The target, the CRISPR-associated endoribonuclease Cas2 from Actinomycetes (possibly one domain of it): MALTIVAAYDVSDDSRRARLAALLQTCGDRIQLSVFVLTLGDDELDELQARALSIIDPEEDSLYLFRQCGGCWEAARCIGQAYPPTQEYFWAVL

The starting design, an 80-residue minibinder: DRKETKKILKLMKGLVRDFKEFLDEGDFSAEEFFRVLRIFKGVVSQLGRMILASGDEELIRKAKKQTNRFKSILMEFASQ

Predicted complex (target, then binder):
Amino acid sequence: MALTIVAAYDVSDDSRRARLAALLQTCGDRIQLSVFVLTLGDDELDELQARALSIIDPEEDSLYLFRQCGGCWEAARCIGQAYPPTQEYFWAVL
Amino acid sequence: DRKETKKILKLMKGLVRDFKEFLDEGDFSAEEFFRVLRIFKGVVSQLGRMILASGDEELIRKAKKQTNRFKSILMEFASQ
């Protein structure tokens, strides 16, 4: 069963921020400047967290991983430039 | 048209290679990284969807190999 995760971060260092974004991009898409929506298998979340810990500076950075229930997520509202939170990515389609 | 789909795949391979070369050079800010990533992912994604729409299983398999390579490139960069 795939998990939907909203990842939100505050990383001031340019290099760490780019590297964290690259990691999150492998399993999701950026929906705001510092927010990603991730789609992960149950067994992938722990590995993602471990990799993120190797990137961030725990003294200066923060990363939140909010697990979303399917019904709540499907009821999300998109306003303005926002688009539906769940889309098929080319990694998922292919 | 299989011939046109092969041209699309070749372009996709080239873009994935170009993205790796951009990251290997390493002379960019985080904002430049985000801009370049958005463009490359956008175009690579569109090309992949065109190949998928072709229904050609062999070319689709090759396109999937390229998206996996793109993910690997991102993972390598993240691990630096």

The binder began with its second and third helices against the target. The site included a helical face bearing Ala18, Ala21, Ala22 and Leu23, the charged residues Asp14, Arg17, Asp29 and Arg30, and a hydrophobic stretch around Phe90 and Trp91. All structures and outcomes here were computed, and none was checked by experiment. Each candidate was made from, and compared with, the best design so far, which I call the template.

With R38E, the modelled complex seemed more tightly bound. Arg38, on the binder's second helix, had no steady partner, whereas glutamate formed a salt bridge with the target's Arg30. Offering a negative charge to that arginine probably explained the gain, and this candidate became the template.

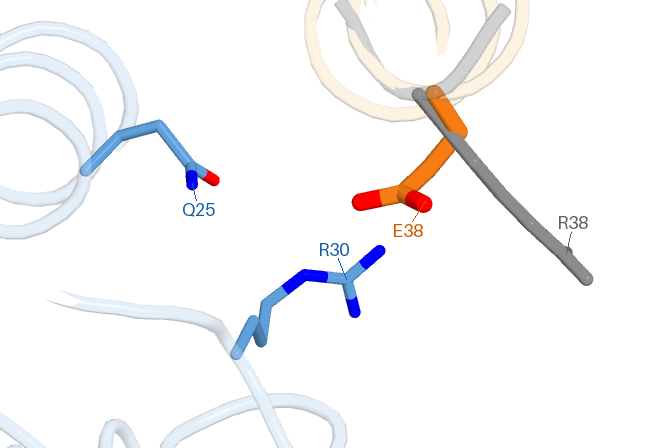
R38E, with the old side chain in gray, the new one in orange, and target residues Gln25 and Arg30 in blue. The close-ups each come from a single predicted structure, whose polar contacts are dashed; the description keeps to bonds found in a majority of the models.

As I read the prediction, F70Y+F77I was a large loss for binding. On the binder's third helix, position 70 traded the target's Phe90 for Trp91. Phe77 had covered the target's Ala18, Arg19 and Ala22, but the smaller, branched isoleucine reached only Ala22. Either edit could have been responsible, and neither was kept.

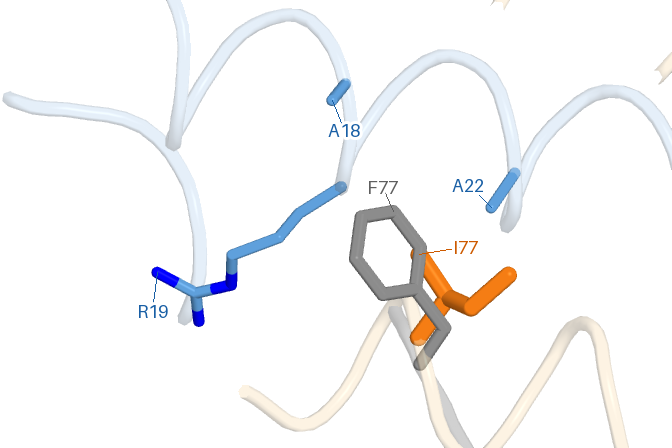
F77I beside the target's Ala18, Arg19 and Ala22.

Given K71R, predicted binding stayed about level. Like lysine, arginine at this third-helix position lay against the target's Thr26 and Trp91. It added a hydrogen bond to the Thr26 backbone, but that brought no clear benefit, so the template stood.

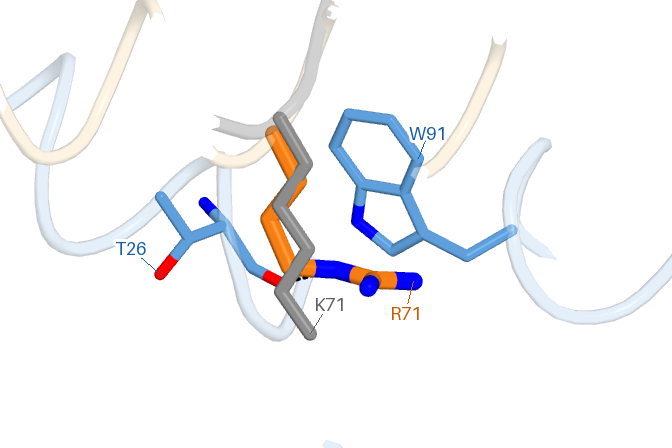
K71R with the target's Thr26 and Trp91.

Per the model, F34E moved binding upward from the template. The binder's Phe34, on the second helix, had rested on the target's Ala21 and Arg30. Glutamate stayed against Arg30 and formed a salt bridge with the target's Arg17, suggesting that a spot flanked by arginines suited an acid better than a ring. The edit was carried forward.

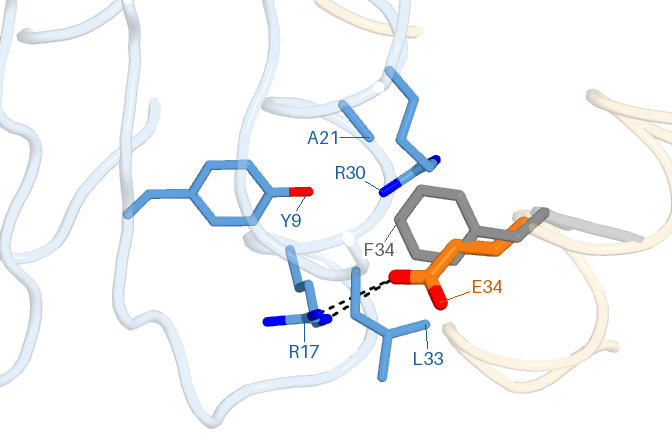
F34E among the target's Tyr9, Arg17, Ala21, Arg30 and Leu33.

With F77R+A78P, the predicted complex looked far more loosely bound. Arginine lost the ring's hold on the target's Ala18, Arg19 and Ala22, while proline gave up alanine's contact with the target's Leu23 and only grazed Arg51. The whole binder shifted. Lost packing and proline's tendency to disrupt helices were both plausible causes, and the pair was dropped.

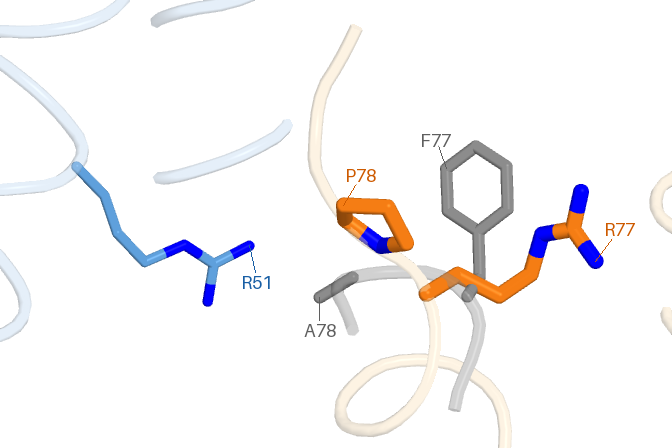
F77R+A78P near the target's Arg51, with the old binder overlaid on the new pose.

K71R, tried again now that the template carried Glu34, struck me as a non-event for predicted binding. Arginine once more preserved the contacts with the target's Thr26 and Trp91 and added the backbone hydrogen bond. The two long, positive side chains seemed interchangeable, and lysine stayed.

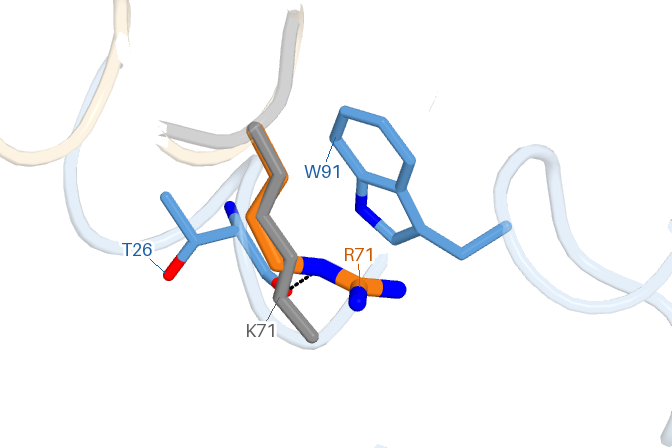
K71R next to Thr26 and Trp91 of the target.

After A78I, computed binding dropped sharply. Near the end of the binder's third helix, Ala78 had touched the target's Leu23. Isoleucine also reached the target's Ala22 and Ile55, with a backbone hydrogen bond to Arg19, but the binder's Glu34 switched its salt bridge from target Arg17 to Arg30. The extra bulk may have disturbed how the binder sat, despite the added contacts. Alanine was retained.

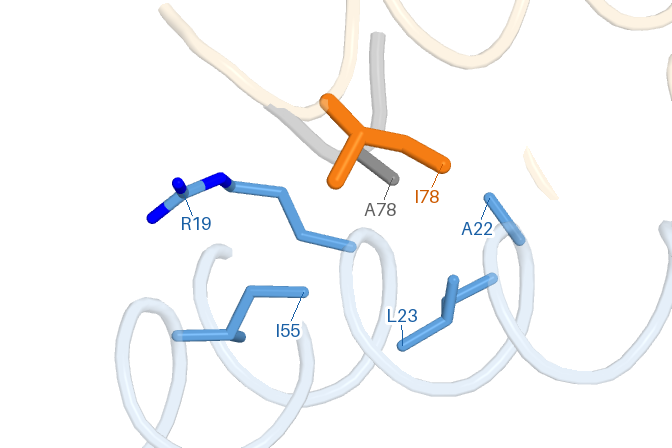
A78I among the target's Arg19, Ala22, Leu23 and Ile55.

In the model, K64E moved binding neither up nor down to speak of. The third-helix lysine had leaned on the target's last residue, Leu94, and glutamate found no lasting partner. That peripheral contact apparently mattered little, and the template was unchanged.

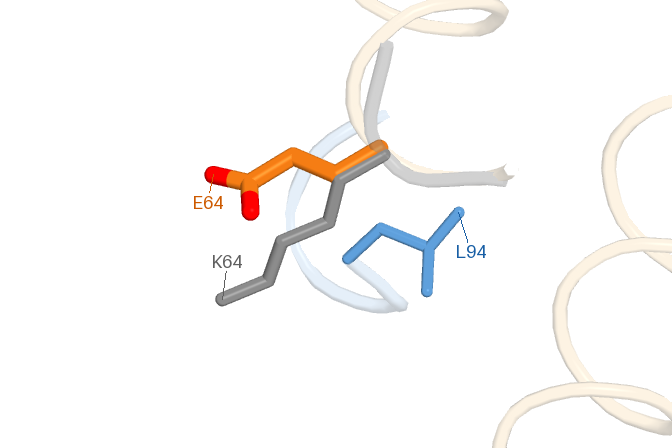
K64E beside the target's Leu94.

With F33Y, the modelled complex seemed more loosely bound. Phe33, on the binder's second helix, had sat against the target's Ala18 and Ala22, while tyrosine made no steady contact. Alanine side chains offer a hydroxyl nothing to bond with, which may be why this small addition hurt. The edit was discarded.

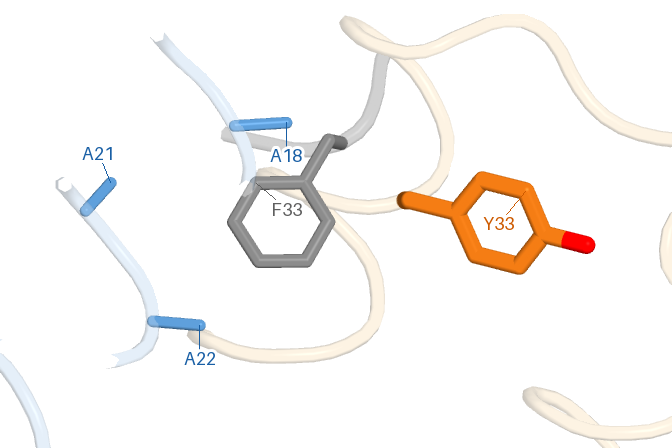
F33Y with the target's Ala18, Ala21 and Ala22.

The way I saw it, F77W was a heavy loss for predicted binding. Tryptophan touched the same target residues as phenylalanine, Ala18, Arg19 and Ala22, so the contacts did not explain the result. The larger ring may simply have fitted less well. The template kept Phe77.

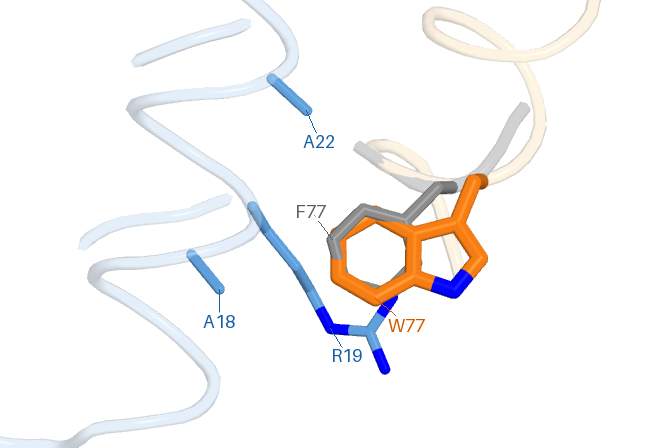
F77W against the target's Ala18, Arg19 and Ala22.

Given A30M, expected binding held roughly steady. At the start of the binder's second helix, alanine had touched the target's Asp14 and Arg17. Methionine kept Asp14 and exchanged Arg17 for Ser15 and Ala18. There seemed to be room for a longer side chain but no reward for it, and the edit was left behind.

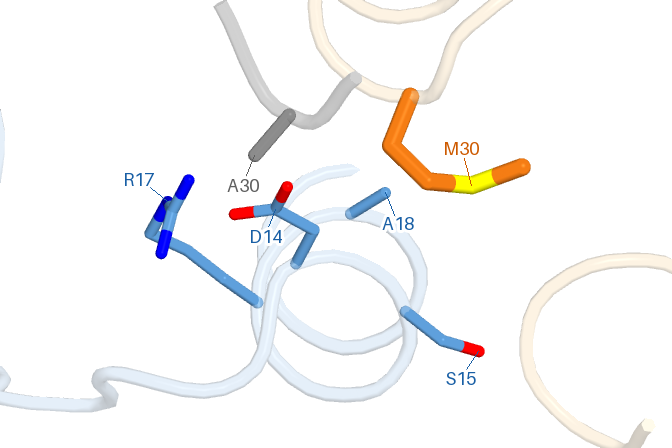
A30M among the target's Asp14, Ser15, Arg17 and Ala18.

Per the model, S29R left binding about where the template had it. Ser29, in a binder loop, had only brushed the target's Asp14, and arginine made a salt bridge to it. Ordering a flexible side chain and stripping away its water may have cost as much as the bridge returned. Serine stayed.

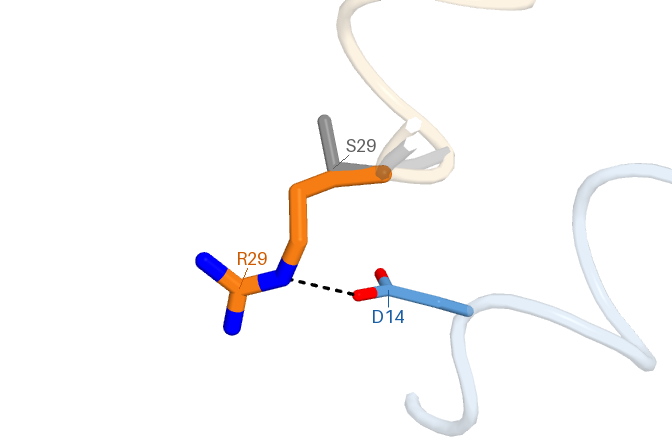
S29R beside the target's Asp14.

With V44L+K71R, the computed complex appeared more tightly bound. In the template, Val44 on the second helix had no steady contact, but the longer leucine reached the target's Phe90. The binder's Arg71 again lay on target Thr26 and Trp91 and bonded to the Thr26 backbone, while its Lys41 gained a hydrogen bond to target Gln25. Since K71R alone had been neutral on this template, leucine probably made the difference, by itself or together with arginine. Both edits were carried forward.

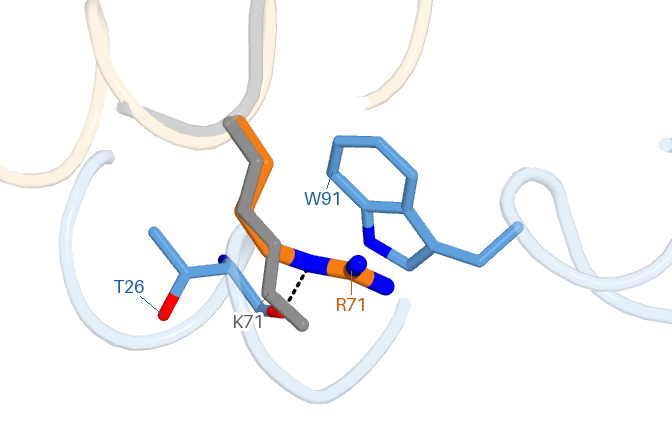
The K71R edit of this pair, with the target's Thr26 and Trp91.

I read E34Q+A78D as a large predicted loss for binding. The binder's Glu34 had paired with target Arg17, and its Ala78 had nestled against target Ala22 and Leu23. This candidate could not be placed reliably on the target, so its new contacts were unknown. Removing a useful charge or pushing one against a nonpolar patch could each have hurt, and neither edit was kept.

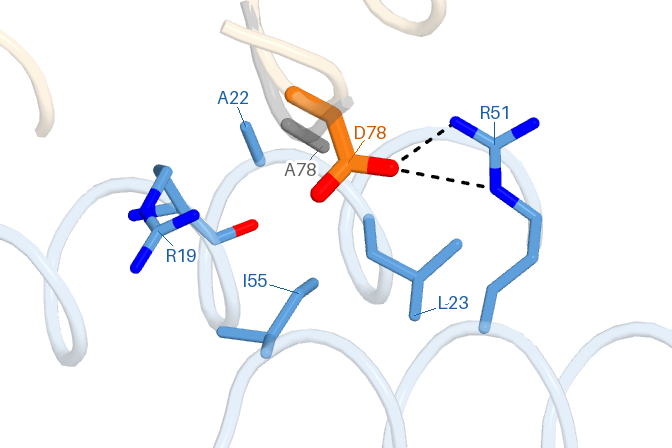
A78D with the target's Arg19, Ala22, Leu23, Arg51 and Ile55.

Given E34F, predicted binding fell. Restoring the original phenylalanine recovered contact with the target's Ala21 and kept Arg30, but sacrificed the salt bridge to Arg17. This mirrored the earlier F34E result and strengthened the case for glutamate, which remained in the template.

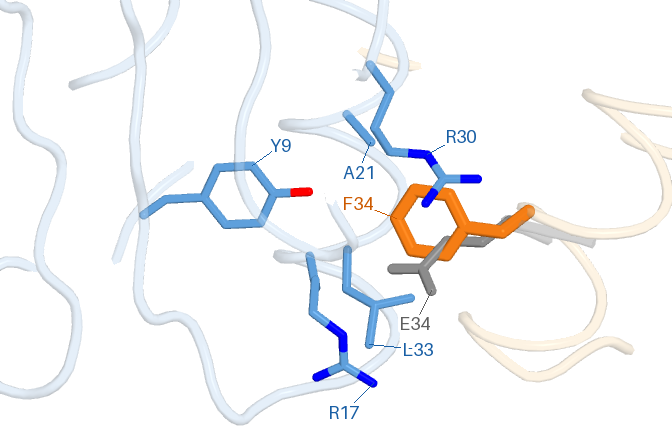
E34F among the target's Tyr9, Arg17, Ala21, Arg30 and Leu33.

According to the model, L74T moved binding downward. From the binder's third helix, leucine had spanned the target's Ala22, Gln25 and Trp91, whereas threonine touched Ala22 and Thr26. The shorter, more polar side chain seemed unable to link the target's helical face to its aromatic patch. Leucine stayed.

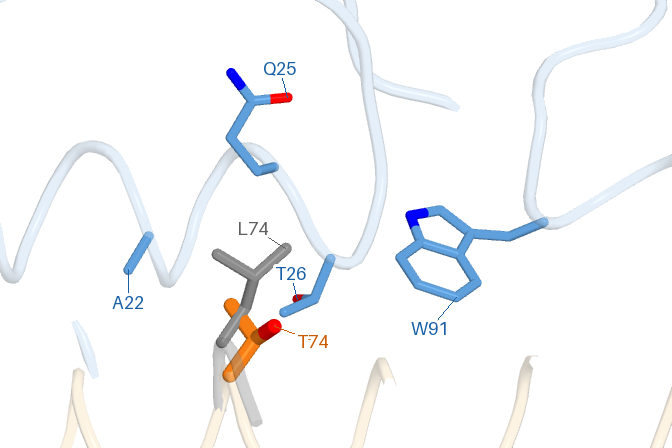
L74T with the target's Ala22, Gln25, Thr26 and Trp91.

With R71W, the modelled complex seemed much more loosely bound. Tryptophan still lay on the target's Thr26 and Trp91 and added Gln25, but lost the backbone hydrogen bond. Lysine had managed without that bond, so bulk or the loss of positive charge was a likelier cause. The salt bridges from binder Glu34 to target Arg17 and from binder Glu38 to target Arg30 also broke, with Glu34 turning to Arg30. The edit was dropped.

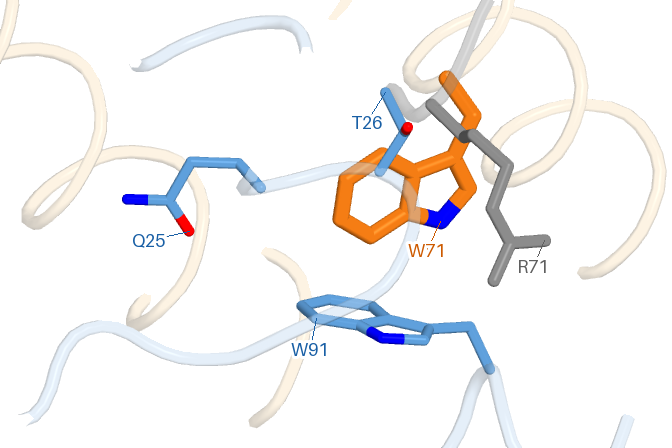
R71W beside the target's Gln25, Thr26 and Trp91.

To my eye, T67A+F70M was a loss for computed binding. On the binder's third helix, position 67 moved from the target's Trp91 to Phe90 and Leu94, while methionine kept phenylalanine's partners, Phe90 and Trp91. The binder's Lys41 also lost its hold on target Gln25 and Phe90. A flexible chain may have been a poor substitute for a ring, but the two edits could not be judged separately. The template stood.

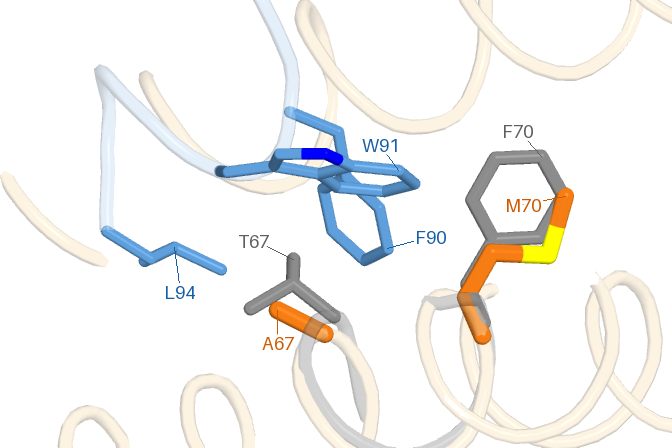
T67A+F70M with the target's Phe90, Trp91 and Leu94.

After K41E, predicted binding dropped steeply. Lys41, on the binder's second helix, had formed a salt bridge with the target's Asp29, hydrogen-bonded to Gln25 and rested on Phe90. Glutamate still touched Gln25 but put a negative charge beside Asp29, and binder Glu38 lost its bridge to target Arg30. Turning attraction into repulsion was the likely cause, and lysine was retained.

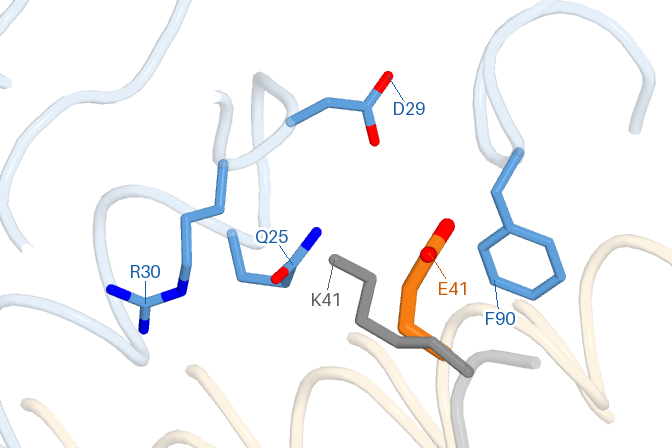
K41E among the target's Gln25, Asp29, Arg30 and Phe90.

The best design overall carried F34E+R38E+V44L+K71R. It was predicted to bind far better than the starting design, with a confidently modelled interface.

Its sequence: DRKETKKILKLMKGLVRDFKEFLDEGDFSAEEFERVLEIFKGVLSQLGRMILASGDEELIRKAKKQTNRFRSILMEFASQ

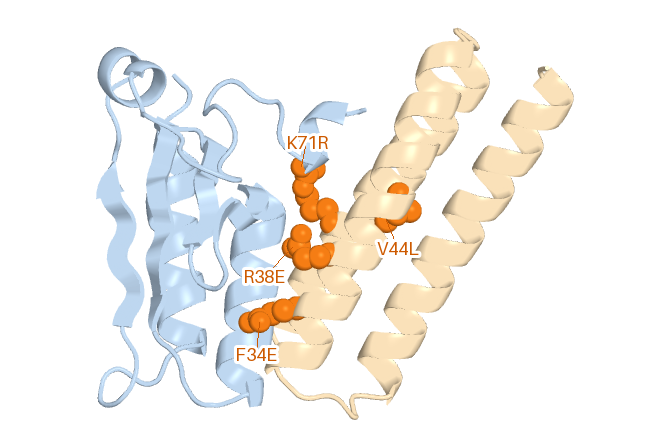
The whole final complex, with the target in pale blue, the binder in pale orange, and side chains that differ from the start as orange spheres.

On the binder's second helix, the predictions favored charges that complemented the target: glutamates at 34 and 38 for its Arg17 and Arg30, and lysine at 41 for its Asp29 and Gln25. Around the target's Phe90 and Trp91, they favored a hydrophobic group of binder residues, Leu44, Phe70 and Leu74, although positions 44 and 70 were only ever edited alongside others. Binder position 71 suited a long, positive side chain, either lysine or arginine. Against the target's alanine-rich helix, the preferred fit was phenylalanine at binder positions 33 and 77 and a small alanine at 78.

The edits tried at binder positions 29, 30 and 64 made little difference, and extra contacts alone were no guarantee of a predicted gain. The predictions argued against an acid at 41, a hydroxyl on the ring at 33, a short polar residue at 74, and bulky replacements such as tryptophan at 71 or 77 and isoleucine at 78.